# Fitting a minibinder to a polar site on a DUF1330 protein

A surface that mixes acidic and basic side chains with exposed backbone poses a hard chemical problem. Its polar groups are already well served by water, so a binder must replace the hydrogen bonds it displaces while placing its own charges among neighbours of both signs. The DUF1330 domain-containing protein from Algoriphagus presents such a site, here to an 83-residue minibinder. All structures and binding outcomes below are computed predictions, not experimental measurements.

Target sequence: MPAYVLVEVDIHDQDIYEEYKKHTPESIAEYGGKFIIRGNPIQVLEGEWNHDRLVMLEFKDRETAEKWYYSEKYTKAREIRSKGSKANFFIVDLK

Starting binder: SLKEEALDYLRELLEYLAGRFKNDPEFVRRILPGARPNQVYYLVEDLIEDVEDADEEEFRELYERRKEVFEELRRALEEARRR

A model of the two together, with the target as the first chain:
Amino acid sequence: MPAYVLVEVDIHDQDIYEEYKKHTPESIAEYGGKFIIRGNPIQVLEGEWNHDRLVMLEFKDRETAEKWYYSEKYTKAREIRSKGSKANFFIVDLK
Amino acid sequence: SLKEEALDYLRELLEYLAGRFKNDPEFVRRILPGARPNQVYYLVEDLIEDVEDADEEEFRELYERRKEVFEELRRALEEARRR
Repeated sequence: MPAYVLVEVDIHDQDIYEEYKKHTPESIAEYGGKFIIRGNPIQVLEGEWNHDRLVMLEFKDRETAEKWYYSEKYTKAREIRSKGSKANFFIVDLK
Repeated sequence: SLKEEALDYLRELLEYLAGRFKNDPEFVRRILPGARPNQVYYLVEDLIEDVEDADEEEFRELYERRKEVFEELRRALEEARRR
């Protein structure tokens, strides 16, 4: 059953965030992940959504998503990301 | 090709959003009502990446699915050029 990683991100340093983005496609693909949503417009039907970008990734299962998140390659990328942005990361599976 | 034409105008619009219209809420609201400048910047940047990643068939499907977005961004570029 697939698992999804949802990311809400606020970017305060665009150059640092662009450096981070150079590393993410390879790290995600290495674990068989794929982008389902990246940067799609958000229509707010109720409440507020005050983030710069929404990303949704699909992985084979929760264990694989966790392995990606804690991988050496993504951990290095995450260190770069944290210098230029603030993010909320969630895993939701369909079990 | 239609894909190359789309990339050309999206990349030019991104340059305006990074430069002359950087953090310009009035300009970005013409593109997407209620949006903040960063939301529009990353919408355009991520769409460029989606187009770059797509082969010709995938691009056609993407273009048809998001046709209104592509058309609005082309109009936004034309507006940016006039200002």

Each candidate is compared with the parent sequence, meaning the highest-ranked design up to that point.

## Candidate 1: p.Asp53Tyr/p.Arg66Ser

The model output for p.Asp53Tyr/p.Arg66Ser is impaired binding. In the parent sequence, Asp53 on helix 3 forms a salt bridge with target Arg38, while Arg66 on helix 4 only grazes target Asn40 and Pro41. Neutral tyrosine cannot keep that bridge, a plausible cost, but the candidate has no reliable bound structure to inspect.

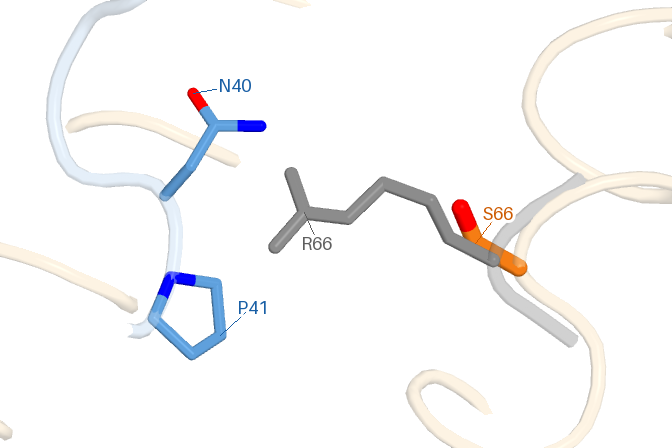
The p.Arg66Ser edit is overlaid on the parent pose, with the old side chain gray, the new one orange, and target Asn40 and Pro41 blue. Here and below, any dashes link polar atoms that lie close in one sampled model; the discussion ignores those that don't recur across predictions.

## Candidate 2: p.Asp53His/p.Arg66Met

In the p.Asp53His/p.Arg66Met variant, predicted recognition of the target is poorer than in the parent sequence. Its placement is uncertain too. The acid facing target Arg38 is again removed, but so is binder Arg66, so their effects remain entangled.

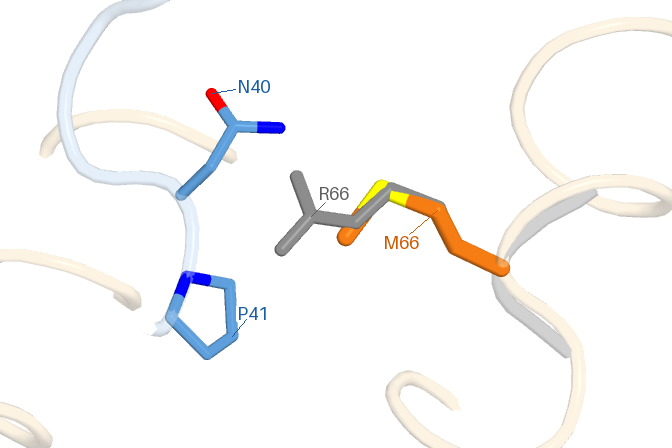
The p.Arg66Met edit is overlaid on the parent pose beside target Asn40 and Pro41.

## Candidate 3: p.Leu32Asp/p.Glu45Met

After p.Leu32Asp/p.Glu45Met, the binder is expected to hold the target more loosely than the parent sequence does. Binder Leu32, in a loop, brushes target Pro41, and binder Glu45 on helix 3 pairs with target Lys21 while lying near the like-charged Glu18. No dependable pose emerges. Either a charge beside the proline ring or the missing salt bridge could be responsible.

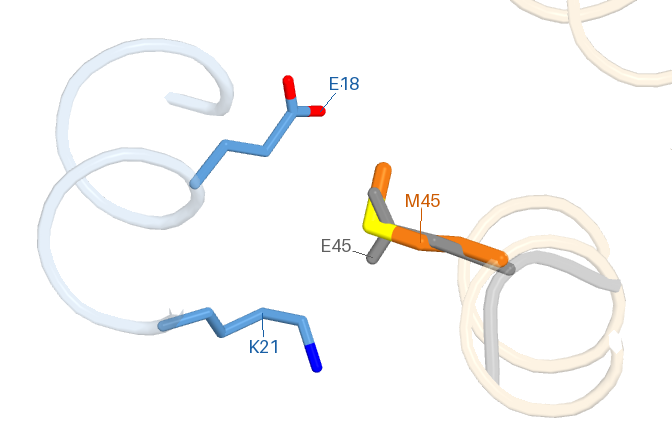
The p.Glu45Met edit is shown with target Glu18 and Lys21.

## Candidate 4: p.Asp50Gln/p.Asp53Glu

For p.Asp50Gln/p.Asp53Glu, the model predicts improved binding. Both helix 3 aspartates form salt bridges with target Arg38 in the parent sequence. Now Gln50 rests against that arginine while Glu53 keeps the charge pairing. One longer acid may be enough here, with a neutral neighbour that is cheaper to strip of water. Both edits are carried forward.

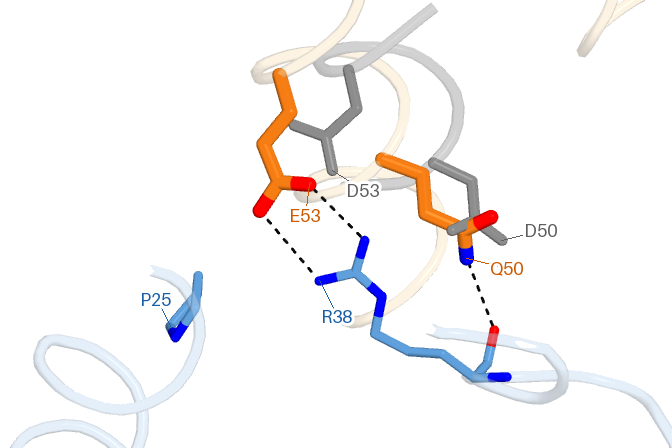
The p.Asp50Gln/p.Asp53Glu edits are shown with target Pro25 and Arg38.

## Candidate 5: p.Leu43Glu/p.Glu45Asp

In the p.Leu43Glu/p.Glu45Asp variant, computed recognition is far poorer than in the parent sequence. Binder Leu43 on helix 3 normally lies against target Pro41. Glutamate brings charge to that nonpolar contact, and the shorter acid at binder position 45 may reach target Lys21 less well. Without a trustworthy pose, both explanations are conjecture.

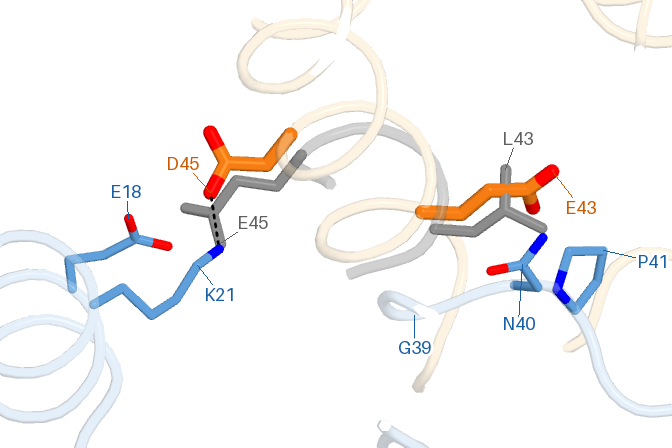
The p.Leu43Glu/p.Glu45Asp edits appear with target Glu18, Lys21, Gly39, Asn40 and Pro41.

## Candidate 6: p.Asn38Tyr/p.Leu43His

After p.Asn38Tyr/p.Leu43His, the predicted hold on the target is much looser, and the binding geometry is unresolved. In the parent sequence, Asn38 on helix 3 nestles against target Asp52 and hydrogen-bonds to it. Tyrosine may be too bulky for that role, while histidine offers target Pro41 a more polar partner than leucine.

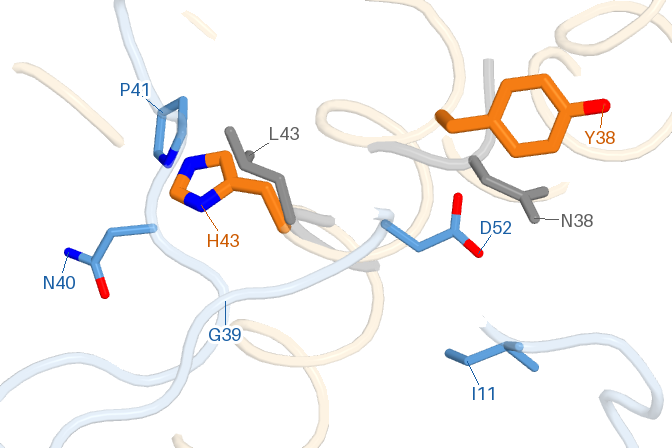
The p.Asn38Tyr/p.Leu43His edits appear with target Ile11, Gly39, Asn40, Pro41 and Asp52.

## Candidate 7: p.Asn38Ile/p.Arg66His

The model output for p.Asn38Ile/p.Arg66His is severely impaired binding. Isoleucine's side chain cannot donate the hydrogen bond that binder Asn38 gives target Asp52. That loss seems more consequential than changing the peripheral binder Arg66, although no credible complex is available to check.

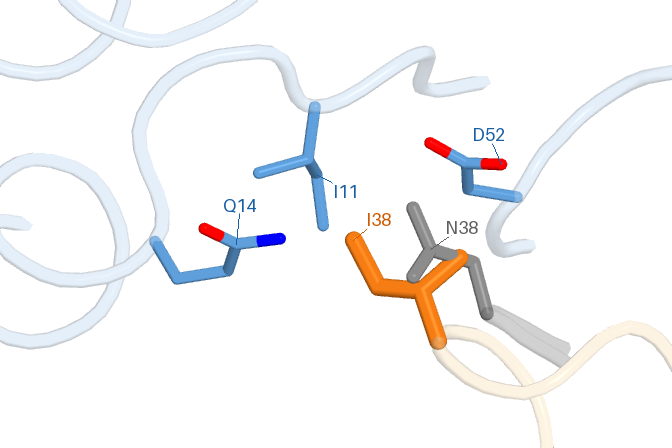
The p.Asn38Ile edit is shown with target Ile11, Gln14 and Asp52.

## Candidate 8: p.Arg36Lys/p.Leu43Val

In the p.Arg36Lys/p.Leu43Val variant, modelled recognition is far poorer than in the parent sequence. The binder's loop residue Arg36 forms a salt bridge with target Asp52 and hydrogen-bonds to the backbone of target Asn50 and His51. Lysine keeps the charge but lacks arginine's broad array of donors, and valine has less reach toward target Pro41. Either seemingly conservative edit could explain why the model cannot settle on a pose.

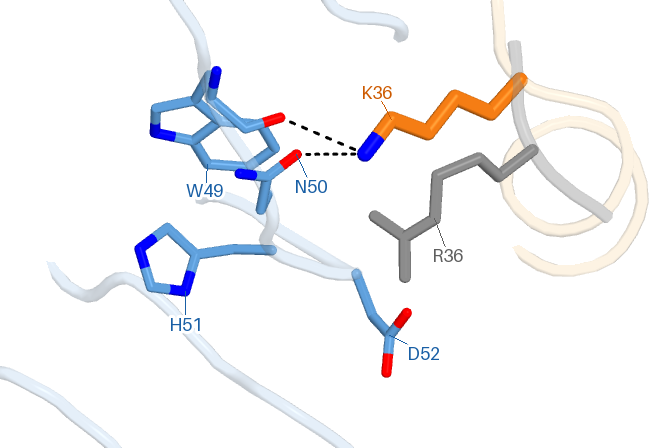
The p.Arg36Lys edit is shown with target Trp49, Asn50, His51 and Asp52.

## Candidate 9: p.Leu32Phe/p.Glu49Asp

After p.Leu32Phe/p.Glu49Asp, the binder is predicted to hold on more tightly than the parent sequence does. Binder Phe32 takes over leucine's contact with target Pro41, and Asp49 on helix 3 keeps the salt bridge to target Lys21. Binder Leu43, Arg66 and Val69 also gain contacts with target Gly39, Asn40 and Pro41, respectively. Aromatic rings pair well with proline, so this target loop may sit more snugly, though the shorter acid could also contribute. Both edits are kept.

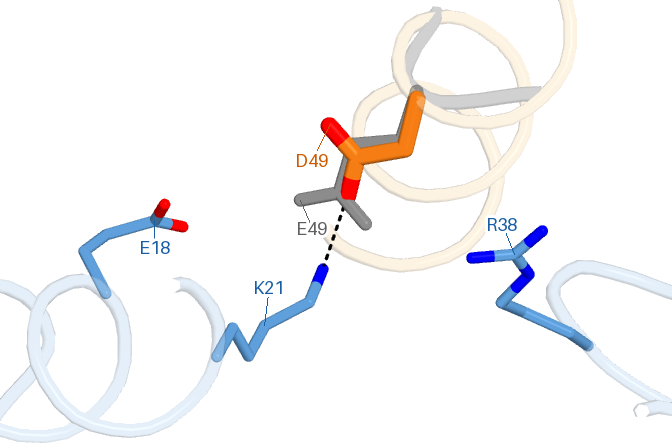
The p.Glu49Asp edit is shown with target Glu18, Lys21 and Arg38.

## Candidate 10: p.Glu45Ser

For p.Glu45Ser, the model predicts improved binding. Binder Glu45 attracts target Lys21 but sits close to the negative Glu18, whereas serine hydrogen-bonds to both. Relief of repulsion probably outweighs the lost salt bridge. Elsewhere, binder Asn38 gains hydrogen bonds to target Gln14 and the Ile11 backbone, and binder Tyr42 meets target Arg53, although binder Leu43 and Gln50 lose contacts. Ser45 joins the parent sequence.

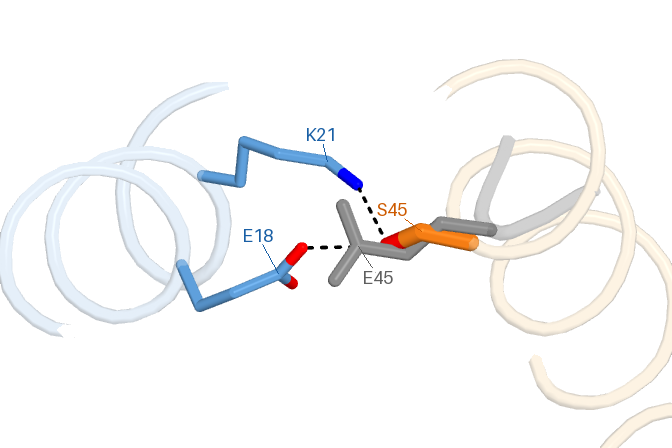
The p.Glu45Ser edit is shown with target Glu18 and Lys21.

## Candidate 11: p.Lys22Leu/p.Arg36Met

In the p.Lys22Leu/p.Arg36Met variant, predicted recognition is far poorer. Methionine makes no lasting contact where binder Arg36 engages target Asp52 and the His51 backbone, and binder Asn38 loses its bonds to target Ile11 and Gln14. Binder loop position 22 only skims target Gln14 with either side chain, but that does not rule out a contribution.

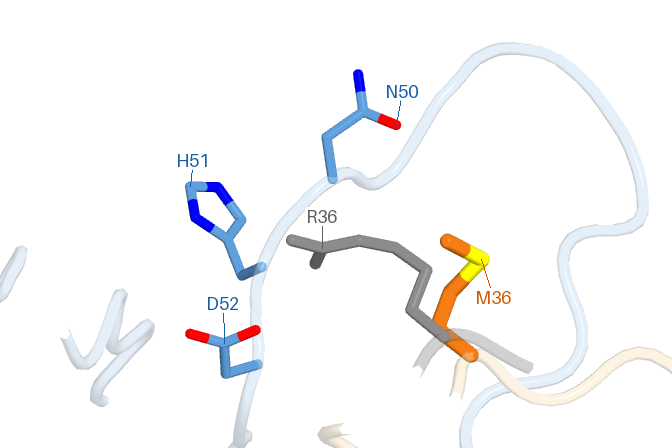
The p.Arg36Met edit is shown with target Asn50, His51 and Asp52.

## Candidate 12: p.Val28Ala/p.Gln39Asn

After p.Val28Ala/p.Gln39Asn, the computed hold on the target is tighter. On binder helix 3, Gln39 hydrogen-bonds to the backbone of target His51, while the shorter Asn39 bonds to that of both His51 and Asp52. Binder Leu43 regains target Pro41, and binder Asp46 bonds to the target Gly39 backbone, suggesting a closer fit. Position 28 on helix 2 has no stable target contact before or after, but could act through the fold. Both edits are carried forward.

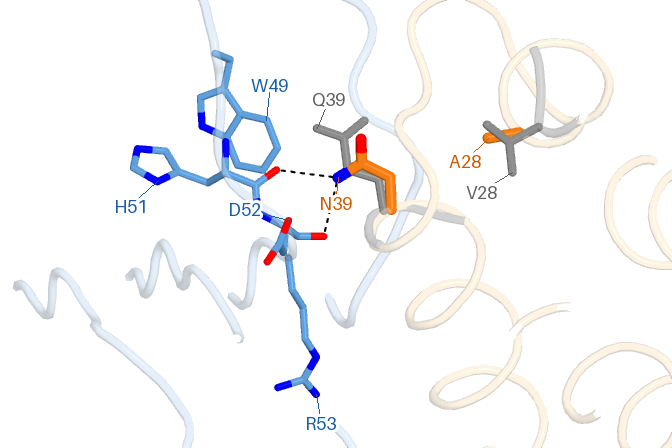
The p.Val28Ala/p.Gln39Asn edits appear with target Trp49, His51, Asp52 and Arg53.

## Candidate 13: p.Arg36Asp/p.Gln50Ser

The model output for p.Arg36Asp/p.Gln50Ser is greatly impaired binding. Binder Asp36 puts a negative charge beside target Asp52, replacing a salt bridge and backbone hydrogen bonds. Binder Ser50 trades packing for a hydrogen bond with target Arg38, and binder Asn38 and Leu43 lose contacts. Charge reversal is the likelier cause, though it is not isolated.

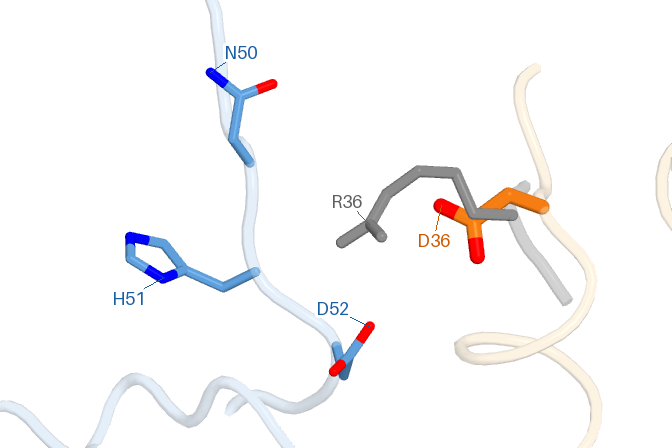
The p.Arg36Asp edit is shown with target Asn50, His51 and Asp52.

## Candidate 14: p.Asn39Gln/p.Ser45Asn

In the p.Asn39Gln/p.Ser45Asn variant, modelled recognition is poorer than in the parent sequence. Binder Asn45 still bonds to target Glu18 and Lys21, but binder Gln39 gives up the bond to the target Asp52 backbone. Bonds from binder Asn38 to target Gln14 and binder Asp46 to target Gly39 also disappear. Either larger side chain may shift the helix.

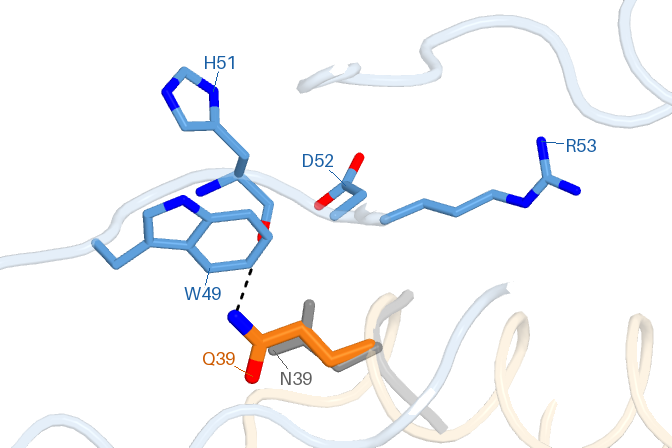
The p.Asn39Gln edit is shown with target Trp49, His51, Asp52 and Arg53.

## Candidate 15: p.Asp46Asn

After p.Asp46Asn, the binder is expected to hold on far more loosely. Asp46 on helix 3 forms salt bridges with target Lys21 and Arg53, lies against target Arg38 and bonds to the target Gly39 backbone. Asparagine has nearly the same shape yet yields no reliable complex, which points to the negative charge as the important feature.

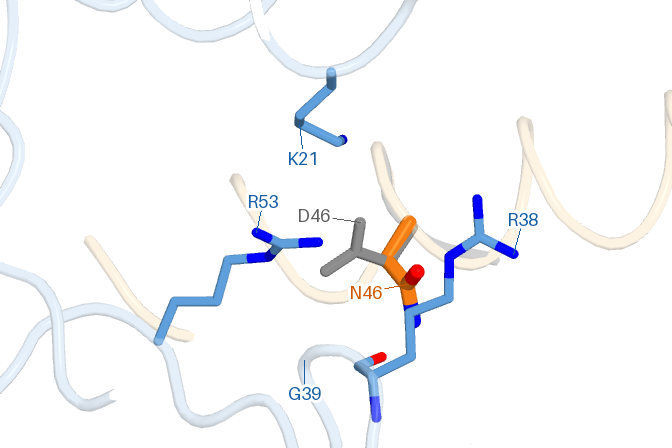
The p.Asp46Asn edit is overlaid on the parent pose with target Lys21, Arg38, Gly39 and Arg53.

## Candidate 16: p.Asn38Tyr

For p.Asn38Tyr alone, the model predicts severely impaired binding. Tyrosine still touches target Asp52 but loses asparagine's hydrogen bonds to target Ile11, Gln14 and Asp52. Binder Arg36, Asn39 and Asp46 also lose bonds to the target backbone, as though the ring wedges the surfaces apart.

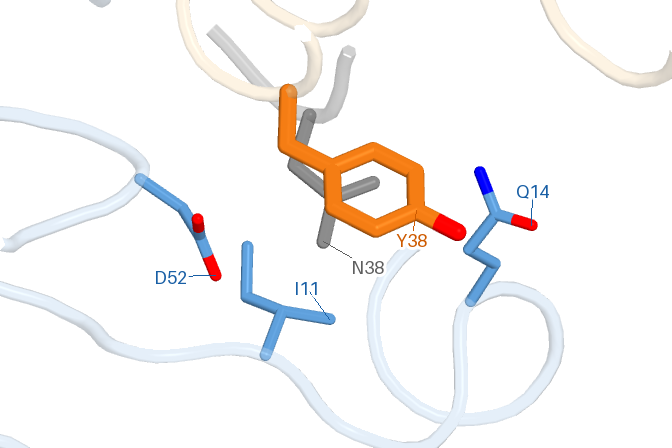
The p.Asn38Tyr edit is shown with target Ile11, Gln14 and Asp52.

## Candidate 17: p.Lys22Leu

In the p.Lys22Leu variant, predicted recognition is far poorer than in the parent sequence. Both side chains scarcely reach target Gln14, so local contacts do not explain the result. Binder Asn38, Leu43 and Asp46 lose contacts with target Ile11, Pro41 and Gly39, respectively, suggesting an indirect effect. Candidate 11's decline therefore cannot be assigned to p.Arg36Met alone.

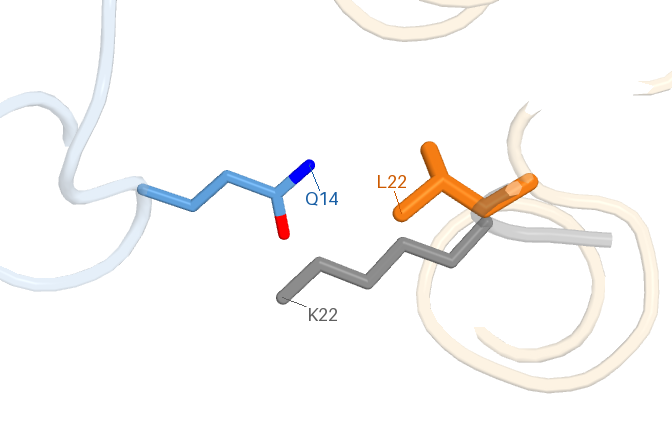
The p.Lys22Leu edit is shown with target Gln14.

## Candidate 18: p.Asn39Lys/p.Glu53Gly

After p.Asn39Lys/p.Glu53Gly, the modelled hold is much looser, with no well-defined pose. Lysine is unlikely to reproduce the bonds from binder Asn39 to the backbone of target His51 and Asp52. Glycine removes the salt bridge to target Arg38 and may also destabilize helix 3.

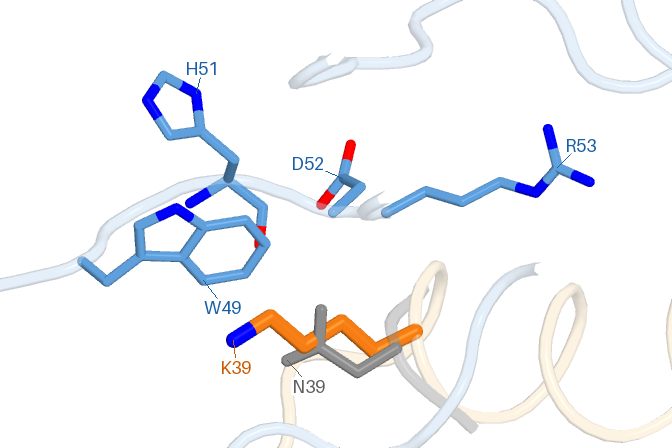
The p.Asn39Lys edit is shown with target Trp49, His51, Asp52 and Arg53.

## The resulting design

Candidate 12 ranks highest, with predicted binding far better than the start and a confidently modelled interface. It carries p.Val28Ala/p.Leu32Phe/p.Gln39Asn/p.Glu45Ser/p.Glu49Asp/p.Asp50Gln/p.Asp53Glu.

Final binder: SLKEEALDYLRELLEYLAGRFKNDPEFARRIFPGARPNNVYYLVSDLIDQVEEADEEEFRELYERRKEVFEELRRALEEARRR

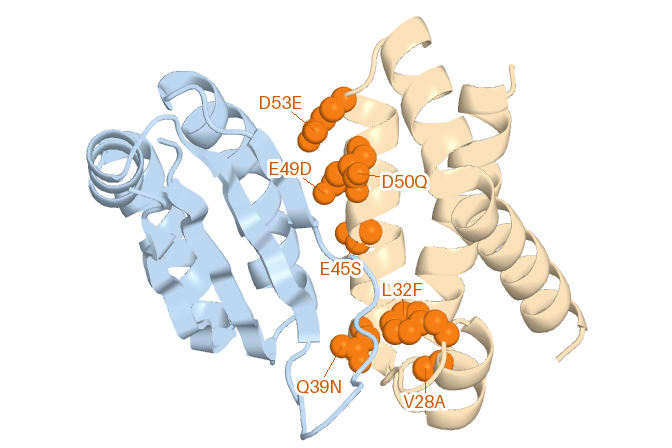
The whole complex shows the target in pale blue and the binder in pale orange, with side chains that differ from the start as orange spheres.

## What this target wants from a binder

The predictions favor an interface carried by helix 3 and the preceding loop. Single edits give the clearest guidance: a negative Asp46 between target Lys21 and Arg53, a compact Asn38 bonding to target Ile11, Gln14 and Asp52, and a small, neutral Ser45 where target Glu18 and Lys21 meet.

Paired edits lend less direct support to binder Arg36 and Asn39 along target His51 and Asp52, binder Asp49 near target Lys21, and neutral Gln50 with acidic Glu53 facing target Arg38. Nonpolar Phe32 and Leu43 cover target Pro41. Binder Tyr41 rests on target Gln14 and Glu18, and binder Tyr42 on target Ile11, Tyr17 and Arg53, though neither is varied.

The predictions disfavor neutralizing binder Asp46, placing a bulky ring at position 38, and replacing Lys22 with leucine despite its marginal contact. With less certainty, they also argue against replacing Arg36, removing the acid at position 53, or bringing charge against target Pro41.